User: I want to learn what makes a nanobody better against one target, the AraC family ligand binding domain-containing protein from Paraburkholderia tropica. The sequence may be just one domain of it.
Target: PTRREPVMAHLRLPPADGIIEWHRHTWGQIACPRVGSIRVSAPGMMWIVPLWRAVWIPPGIDHQVVMLGHVEFHALYIEPGASPLPSDACSVIEVSDLMRVLTGSLAASTQASPRHRQLAMQLLLEEIRG
Starting nanobody: QVQLQESGGGLVQAGGSLRLSCAASGGTLSNFFMAWFRQAPGKAREFAAGINRPGDKTDYEDSVKGRFTISRDNAKNTMYLQMNSLKPEDTAVYYCAANYDPPPPGYLGPEELDYWGKGTQVTVSS

The two are predicted to dock like this:
């Protein structure tokens, strides 16, 4: 990761009913389904996350992701300190149409200029802030 | 669902070479970012090498750079890892892994890969 790319997006197309086992990492993450639903677990908490919803997972928080049947989701990776969301608690995010489109655009391998990507990242962070 | 099967592991003396293969079935390899991970006894599974879908961009863990070469033959639906100048610390189970979409640079942990082979043992003796 670089300080120039404080938000990165990655499309996940896992096997049906697959499990991303308990782990943690030093970056923050937003899990955004685009097909199906996921179950996200953290210490003492669990969410079923459908379309139009997402879960924020702060840096360093242990979590597990279970695919409920056939699932496609975006993982947004956010550098510590770049997130507008609390650093100590998971939370649910309402996913606007604009957030969905921006997330998809950042994940795609389309040829956008560095400036276009930077503006898209900034707007996405504002959408997350609400 | 794509299924991945490794081959080519075995016992080799230090300084020797091995070539690992990963054959894909139930899917077309050219649609996938591919990677090799390895897990030494008692250690976490760690990234070793990765290759993009066209095969023209590669990435390596520092400890294997210059000694290992990842490649792919999309026509044969197979990925390879050429391992040269092997050291005892290269002893590990080597796993083939795949994603449709590559994880971003710097985020190549095993939890970021969706499809996995069963692994092949490589043992490097002194």
């Amino acid at each position: 990761p670089t300080r120039r790319e404080p938000v990165m997006a990655h499309l996940r197309l896992p096997p049906a009913d697959g499990i991303i086992e308990w782990h943690r990492h030093t970056w923050g993450q937003i899990a955004c389904p685009r097909v199906g639903s996921i179950r996200v677990s953290a210490p003492g908490m669990m969410w079923i996350v459908p379309l139009w919803r997402a879960v924020w997972i702060p840096p360093g928080i242990d979590h597990q992701v279970v695919m409920l049947g056939h699932v496609e989701f975006h993982a947004l990776y956010i550098e510590p300190g770049a997130s507008p969301l609390p650093s100590d608690a998971c939370s649910v995010i309402e996913v606007s149409d604009l957030m969905r489109v921006l997330t998809g655009s950042l994940a795609a391998s389309t040829q956008a200029s560095p400036r276009h990507r930077q503006l898209a990242m900034q707007l996405l962070l504002e959408e997350i802030r609400g | 669902q794509v299924q991945l099967q490794e081959s080519g592991g075995g016992l080799v003396q230090a300084g020797g070479s091995l070539r690992l293969s990963c054959a894909a079935s139930g899917g077309t390899l050219s649609n996938f970012f591919m990677a090799w991970f390895r897990q030494a006894p008692g250690k976490a599974r760690e990234f070793a090498a990765g290759i993009n879908r066209p095969g023209d961009k590669t990435d390596y863990e520092d400890s294997v750079k210059g000694r290992f070469t990842i490649s792919r033959d999309n026509a044969k639906n197979t990925m390879y890892l050429q391992m040269n100048s092997l050291k005892p610390e290269d002893t590990a189970v080597y796993y083939c892994a795949a994603n449709y979409d590559p994880p971003p640079p710097g985020y190549l942990g095993p939890e970021e890969l969706d499809y996995w082979g069963k692994g092949t043992q490589v043992t490097v003796s002194s």
How does this starting design sit?

Model: Mostly through CDR3, its long third loop. The binder's E112 and D114 form salt bridges with the target's R12, and the backbone of E111 hydrogen-bonds to R12 too. Y107 lies against the target's P1, W27 and Y77, while P104 covers M8, H10 and Y77. Y100 rests on L13, and the D101 side chain bonds to the backbone of L11. At the edge, Y115 and the framework residue Q1 meet P15. Numbers simply run along each chain, not by an antibody scheme. The structures here are computed, and so is every binding effect we discuss; none of it is measured.

User: Take P105M with Y107W, both in CDR3. What happens?

Model: This variant is expected to be a much weaker binder, so the parent sequence stays as it is. P105 only grazes the target's M8, but Y107 fills the patch made by P1, W27 and Y77. With both changes, the model gives no trustworthy placement for either residue. Tryptophan's larger size may upset the fit at 107, though P105M could share the blame.

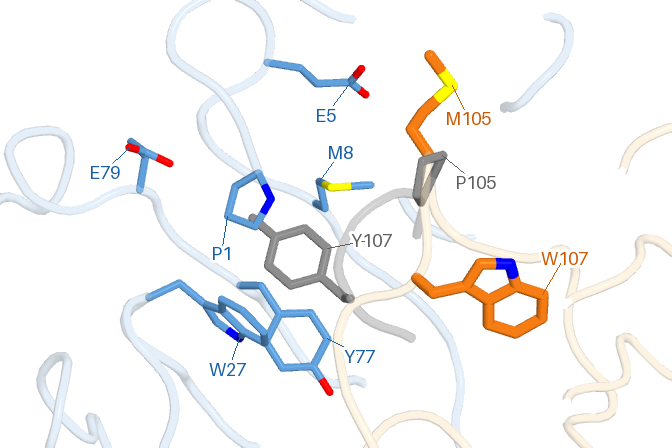
Old side chains in gray, new ones in orange and target residues in blue: Y107W and P105M near P1, W27 and Y77. Here and below, any dashes link polar atoms that lie close in one sampled model; the text goes by what most predictions agree on, which may be fewer bonds.

User: And E111Q, E112L and Y115E together, further along the loop?

Model: It is predicted to bind far worse, and the parent sequence is kept. Before the changes, E112 pairs with the target's R12 and hydrogen-bonds to Y77, E111 lies against I20 and H23, and Y115 rests on P15. None of the replacements is placed reliably. Leucine has no charge to offer R12, which probably matters, but the changes can't be separated.

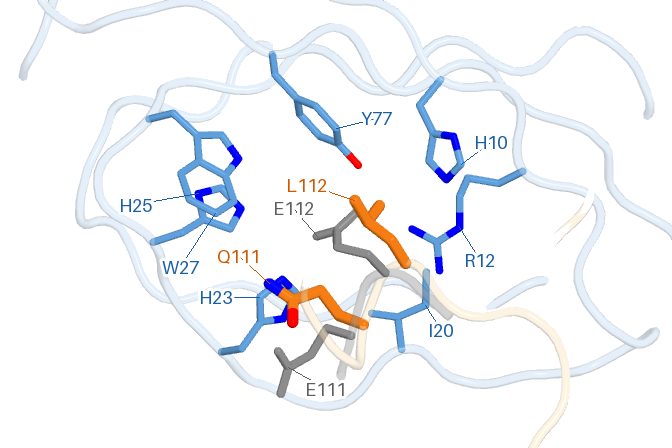
E111Q and E112L laid onto the earlier pose, with the target's R12, H23 and Y77.

User: What about P103W and L113Y?

Model: This is a much poorer predicted binder, and neither change is kept. P103 sits against the target's H10, and L113 just brushes R12. Their replacements have no dependable position in the model. Tryptophan is far bulkier than proline, so crowding at 103 is a plausible cause, but L113Y may contribute.

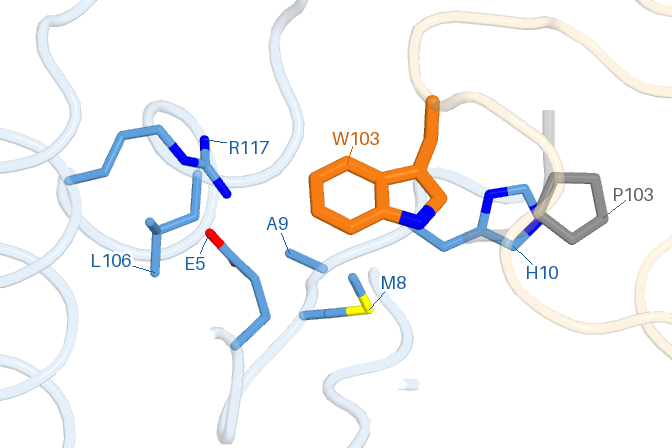
P103W laid onto the earlier pose, near the target's M8 and H10.

User: Consider E112N, D114F and Y115L.

Model: Together they are expected to hurt binding, and the parent sequence stands. The whole pose shifts. N112 now hydrogen-bonds to the target's T26 and lies against T26 and W27, F114 rests on H23, and L115 holds no lasting contact. Gone are the salt bridges from E112 and D114 to R12. Losing two negative charges opposite a positive one is the likeliest reason.

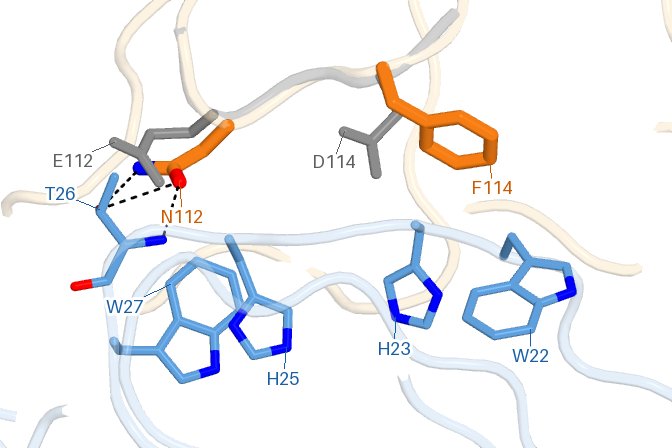
E112N and D114F, with the old binder laid onto the new pose, near the target's H23, T26 and W27.

User: Does Y107M with D114L fare any differently from the parent sequence?

Model: Yes, it is predicted to bind much worse, so both changes are dropped. Y107 had its ring against P1, W27 and Y77; D114 had its salt bridge to R12, a bond to the backbone of L13 and contact with P14. The model can't place either new side chain with confidence. Leucine can't replace the charge facing R12, which may explain much of the loss.

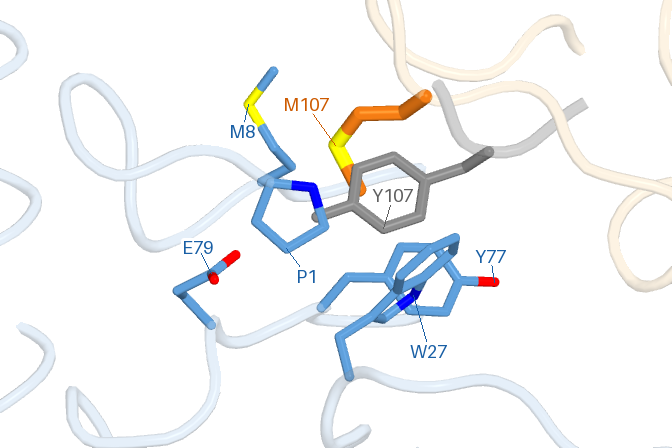
Y107M beside the target's P1, W27 and Y77.

User: Now P102Y and D114W.

Model: This variant, too, is a far poorer predicted binder, leaving the parent sequence unchanged. P102 contributes a hydrogen bond from its backbone to the target's H10, and D114 pairs with R12. Neither replacement settles into a believable position. Tryptophan is aromatic but uncharged, so it probably can't answer R12; what P102Y adds to the damage is unclear.

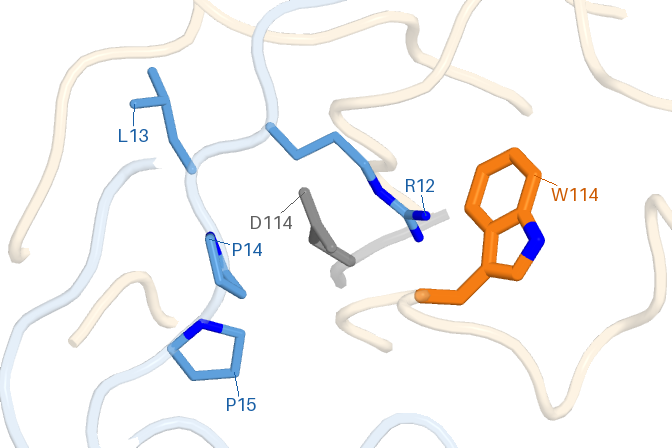
D114W near the target's R12, L13 and P14.

User: How about N99T, P103Y and E112Y?

Model: Binding is expected to be much weaker, and the changes are not carried forward. N99 hydrogen-bonds to the target's H10, P103 lies against that same histidine, and E112 reaches R12 and Y77. All three new residues lack a reliable pose. Tyrosine at 112 is polar but not negatively charged, so the lost pairing with R12 is a reasonable suspect, though not an isolated one.

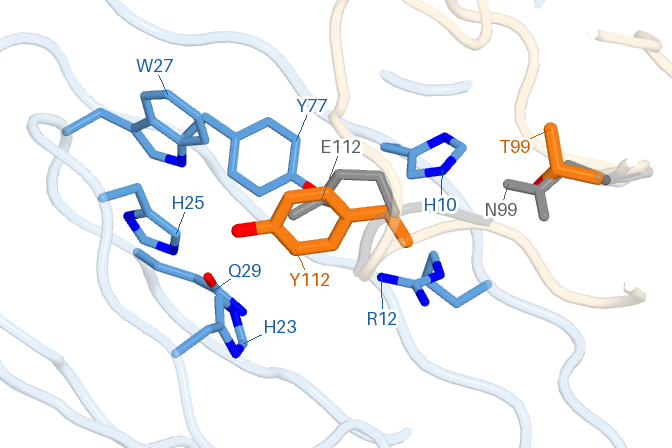
E112Y and N99T laid onto the earlier pose, near the target's H10, R12 and Y77.

User: Try D101N, P104S and Y107F.

Model: The prediction is much worse binding, and the parent sequence remains. D101 had its bond to the L11 backbone, P104 covered M8, H10 and Y77, and Y107 sat on P1, W27 and Y77. The model is unsure where any of the replacements go. Serine offers less nonpolar surface than proline, a possible cause. Phenylalanine keeps the ring at 107, so the listed contacts don't show why that change would hurt.

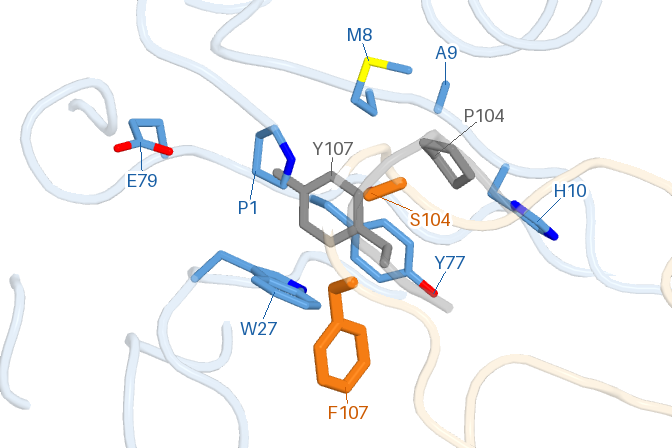
Y107F and P104S among the target's M8, H10, W27 and Y77.

User: G106V and L113E touch less of the target. What do they do?

Model: They are expected to hurt binding badly, and neither is kept. G106 merely skims the target's W27, and L113 does little more at R12. After the changes, neither residue can be placed with any assurance. Such slight contacts don't explain so large a drop, and the pair gives no way to tell which change is responsible.

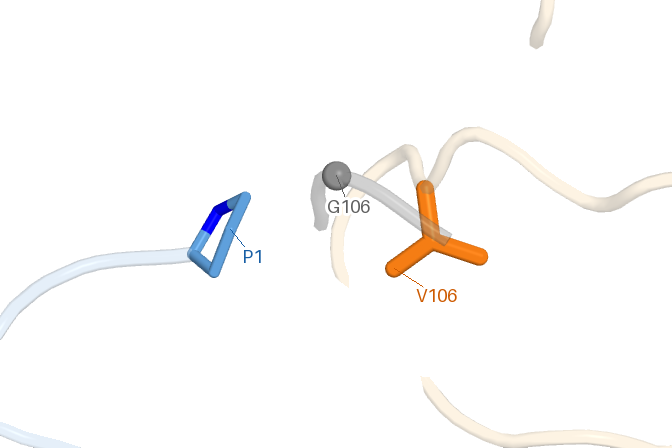
G106V laid onto the earlier pose, with the target's P1.

User: What if P104S comes with Y107L?

Model: This is a much weaker predicted binder, so the parent sequence holds. Both positions face the target's Y77, P104 also covering M8 and H10, and Y107 also covering P1 and W27. No firm placement emerges for serine or leucine. Leucine is nonpolar but has no aromatic ring to set against W27 and Y77, which may be part of the problem.

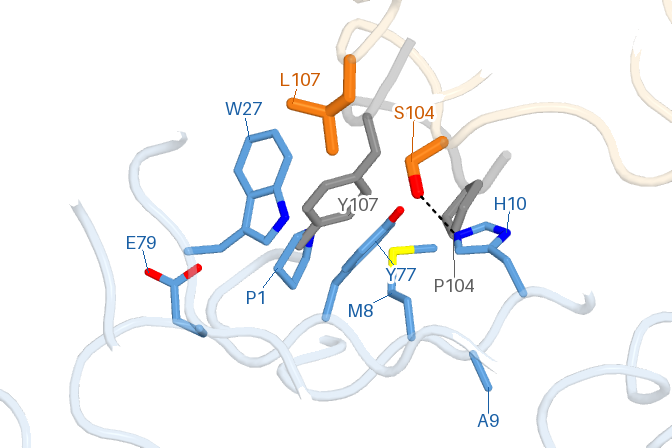
Y107L and P104S near the target's M8, H10, W27 and Y77.

User: And P104L, Y107P and D114E?

Model: It is predicted to bind far worse, and all three changes are set aside. The modelled positions of the new residues can't be trusted. D114E is informative because it keeps the negative charge, yet it doesn't rescue this combination. Proline at 107 removes the aromatic ring from the P1, W27 and Y77 patch, a likely contributor, though no change is tested alone.

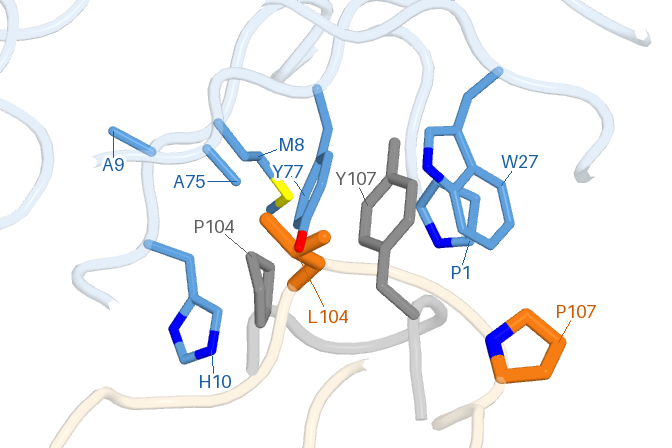
P104L and Y107P laid onto the earlier pose, near the target's M8, H10, W27 and Y77.

User: Now N99A with G106D.

Model: This variant is a better predicted binder, and it becomes the new parent sequence. The contacts don't make the reason obvious. A99 gives up the hydrogen bond to the target's H10, and D106 makes no steady contact. Nearby, P103 now rests on Y77 while P104 leaves it. At least in this pairing, the N99 bond seems dispensable.

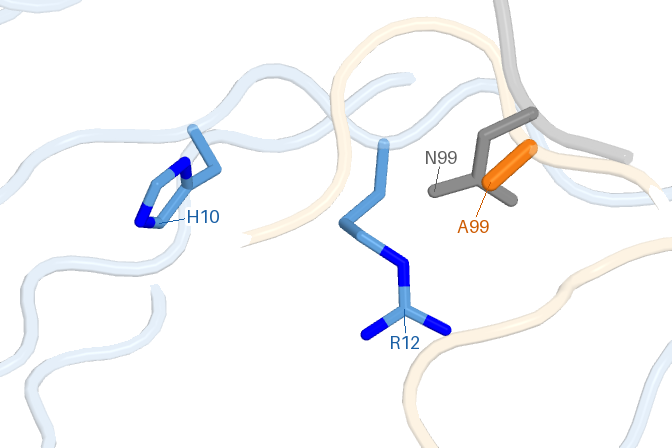
N99A near the target's H10 and R12.

User: On that updated parent sequence, what do Y100F, D101E and Y107R do?

Model: They are expected to weaken binding greatly, so A99 and D106 stay and these changes go. Here Y100 rests on the target's L11 and L13, D101 bonds to the L11 backbone, and Y107 lies on P1 and W27 while bonding to the P1 backbone. The replacements have no convincing pose. Arginine swaps an aromatic ring for a charged chain, which probably suits this patch poorly.

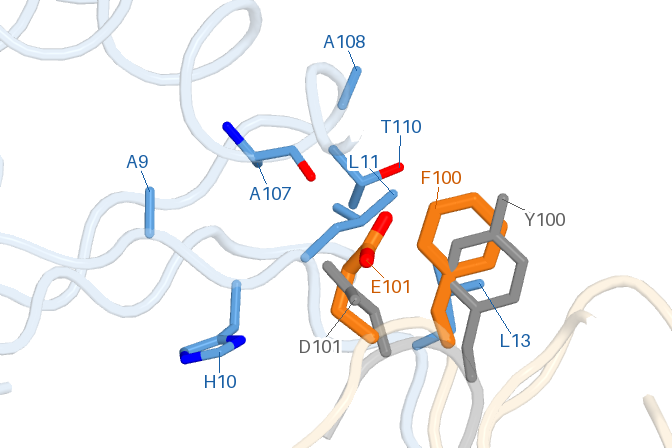
D101E and Y100F near the target's H10, L11 and L13.

User: Y107W returns, this time with E111S and L113M.

Model: Again the variant is a far poorer predicted binder, and the parent sequence is retained. This time the model does place the residues. W107 spreads over R4, P6, V7, M8, W27, Y77 and I78, so more contact at one position doesn't mean better predicted binding. S111 still touches H23 but loses the backbone bond to R12, and M113 has no steady contact. Elsewhere, D101 loses its bond to L11 and E112 its salt bridge with R12. That lost charge pairing may outweigh what tryptophan gains.

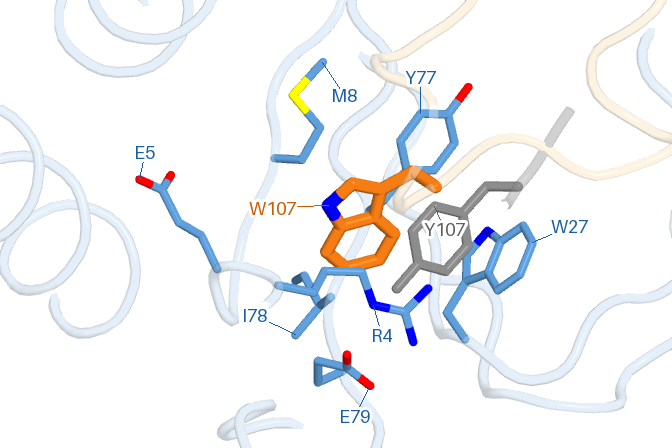
Y107W among the target's R4, M8, W27, Y77 and I78.

User: What of D101V, P105A and D106K?

Model: Together they are expected to help, and they join the parent sequence. K106 forms a salt bridge with the target's E79, and V101 trades the bond to L11 for contact with H10 and L13. A105 touches nothing steadily. P104 regains H10 and Y77, and Y107 regains Y77. There are costs: Y100 leaves L11, P103 leaves Y77, and Y115 loses its bond to the L13 backbone. Opposite charges at 106 and E79 offer a sensible reason, but the credit can't be assigned to one change.

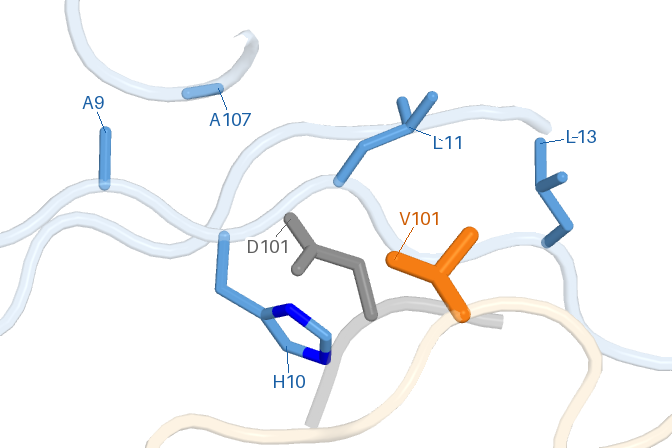
D101V near the target's H10, L11 and L13.

User: Which sequence is the best overall, then?

Model: The one that now carries N99A, D101V, P105A and G106K, the last reached by way of aspartate. It is expected to be a much stronger binder than the starting design, though its modelled interface is only moderately certain.
Best design: QVQLQESGGGLVQAGGSLRLSCAASGGTLSNFFMAWFRQAPGKAREFAAGINRPGDKTDYEDSVKGRFTISRDNAKNTMYLQMNSLKPEDTAVYYCAAAYVPPPAKYLGPEELDYWGKGTQVTVSS

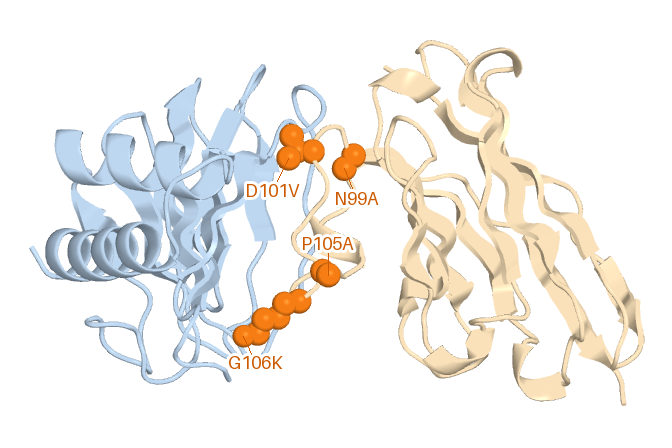
The whole complex, target in pale blue and binder in pale orange, with side chains that differ from the start as orange spheres.

User: So what does this target want from a binder?

Model: The predictions favor negative charge facing the target's R12: glutamate at 112 and aspartate at 114. Every uncharged replacement there sits in a weaker variant, and so does D114E, so charge alone may not be enough at 114.

They also favor tyrosine at 107, against M8, W27 and Y77. Tryptophan, phenylalanine, methionine, leucine, proline and arginine all appear in much weaker variants, though always with other changes. Proline at 104 suits the neighboring M8, H10 and Y77 surface; serine and leucine fare poorly there, again in combinations.

Around these anchors, valine at 101 can use H10 and L13, and lysine at 106 can pair with E79. Alanine is acceptable at 99 and 105. Keeping Y100, E111 and Y115 is the cautious choice, as is keeping L113, despite its slight contact.

What to avoid, on present evidence, is stripping the acids opposite R12, replacing Y107, or putting bulky aromatics at 102 and 103. Since the changes were made in groups, these are leanings to test one at a time, not settled rules.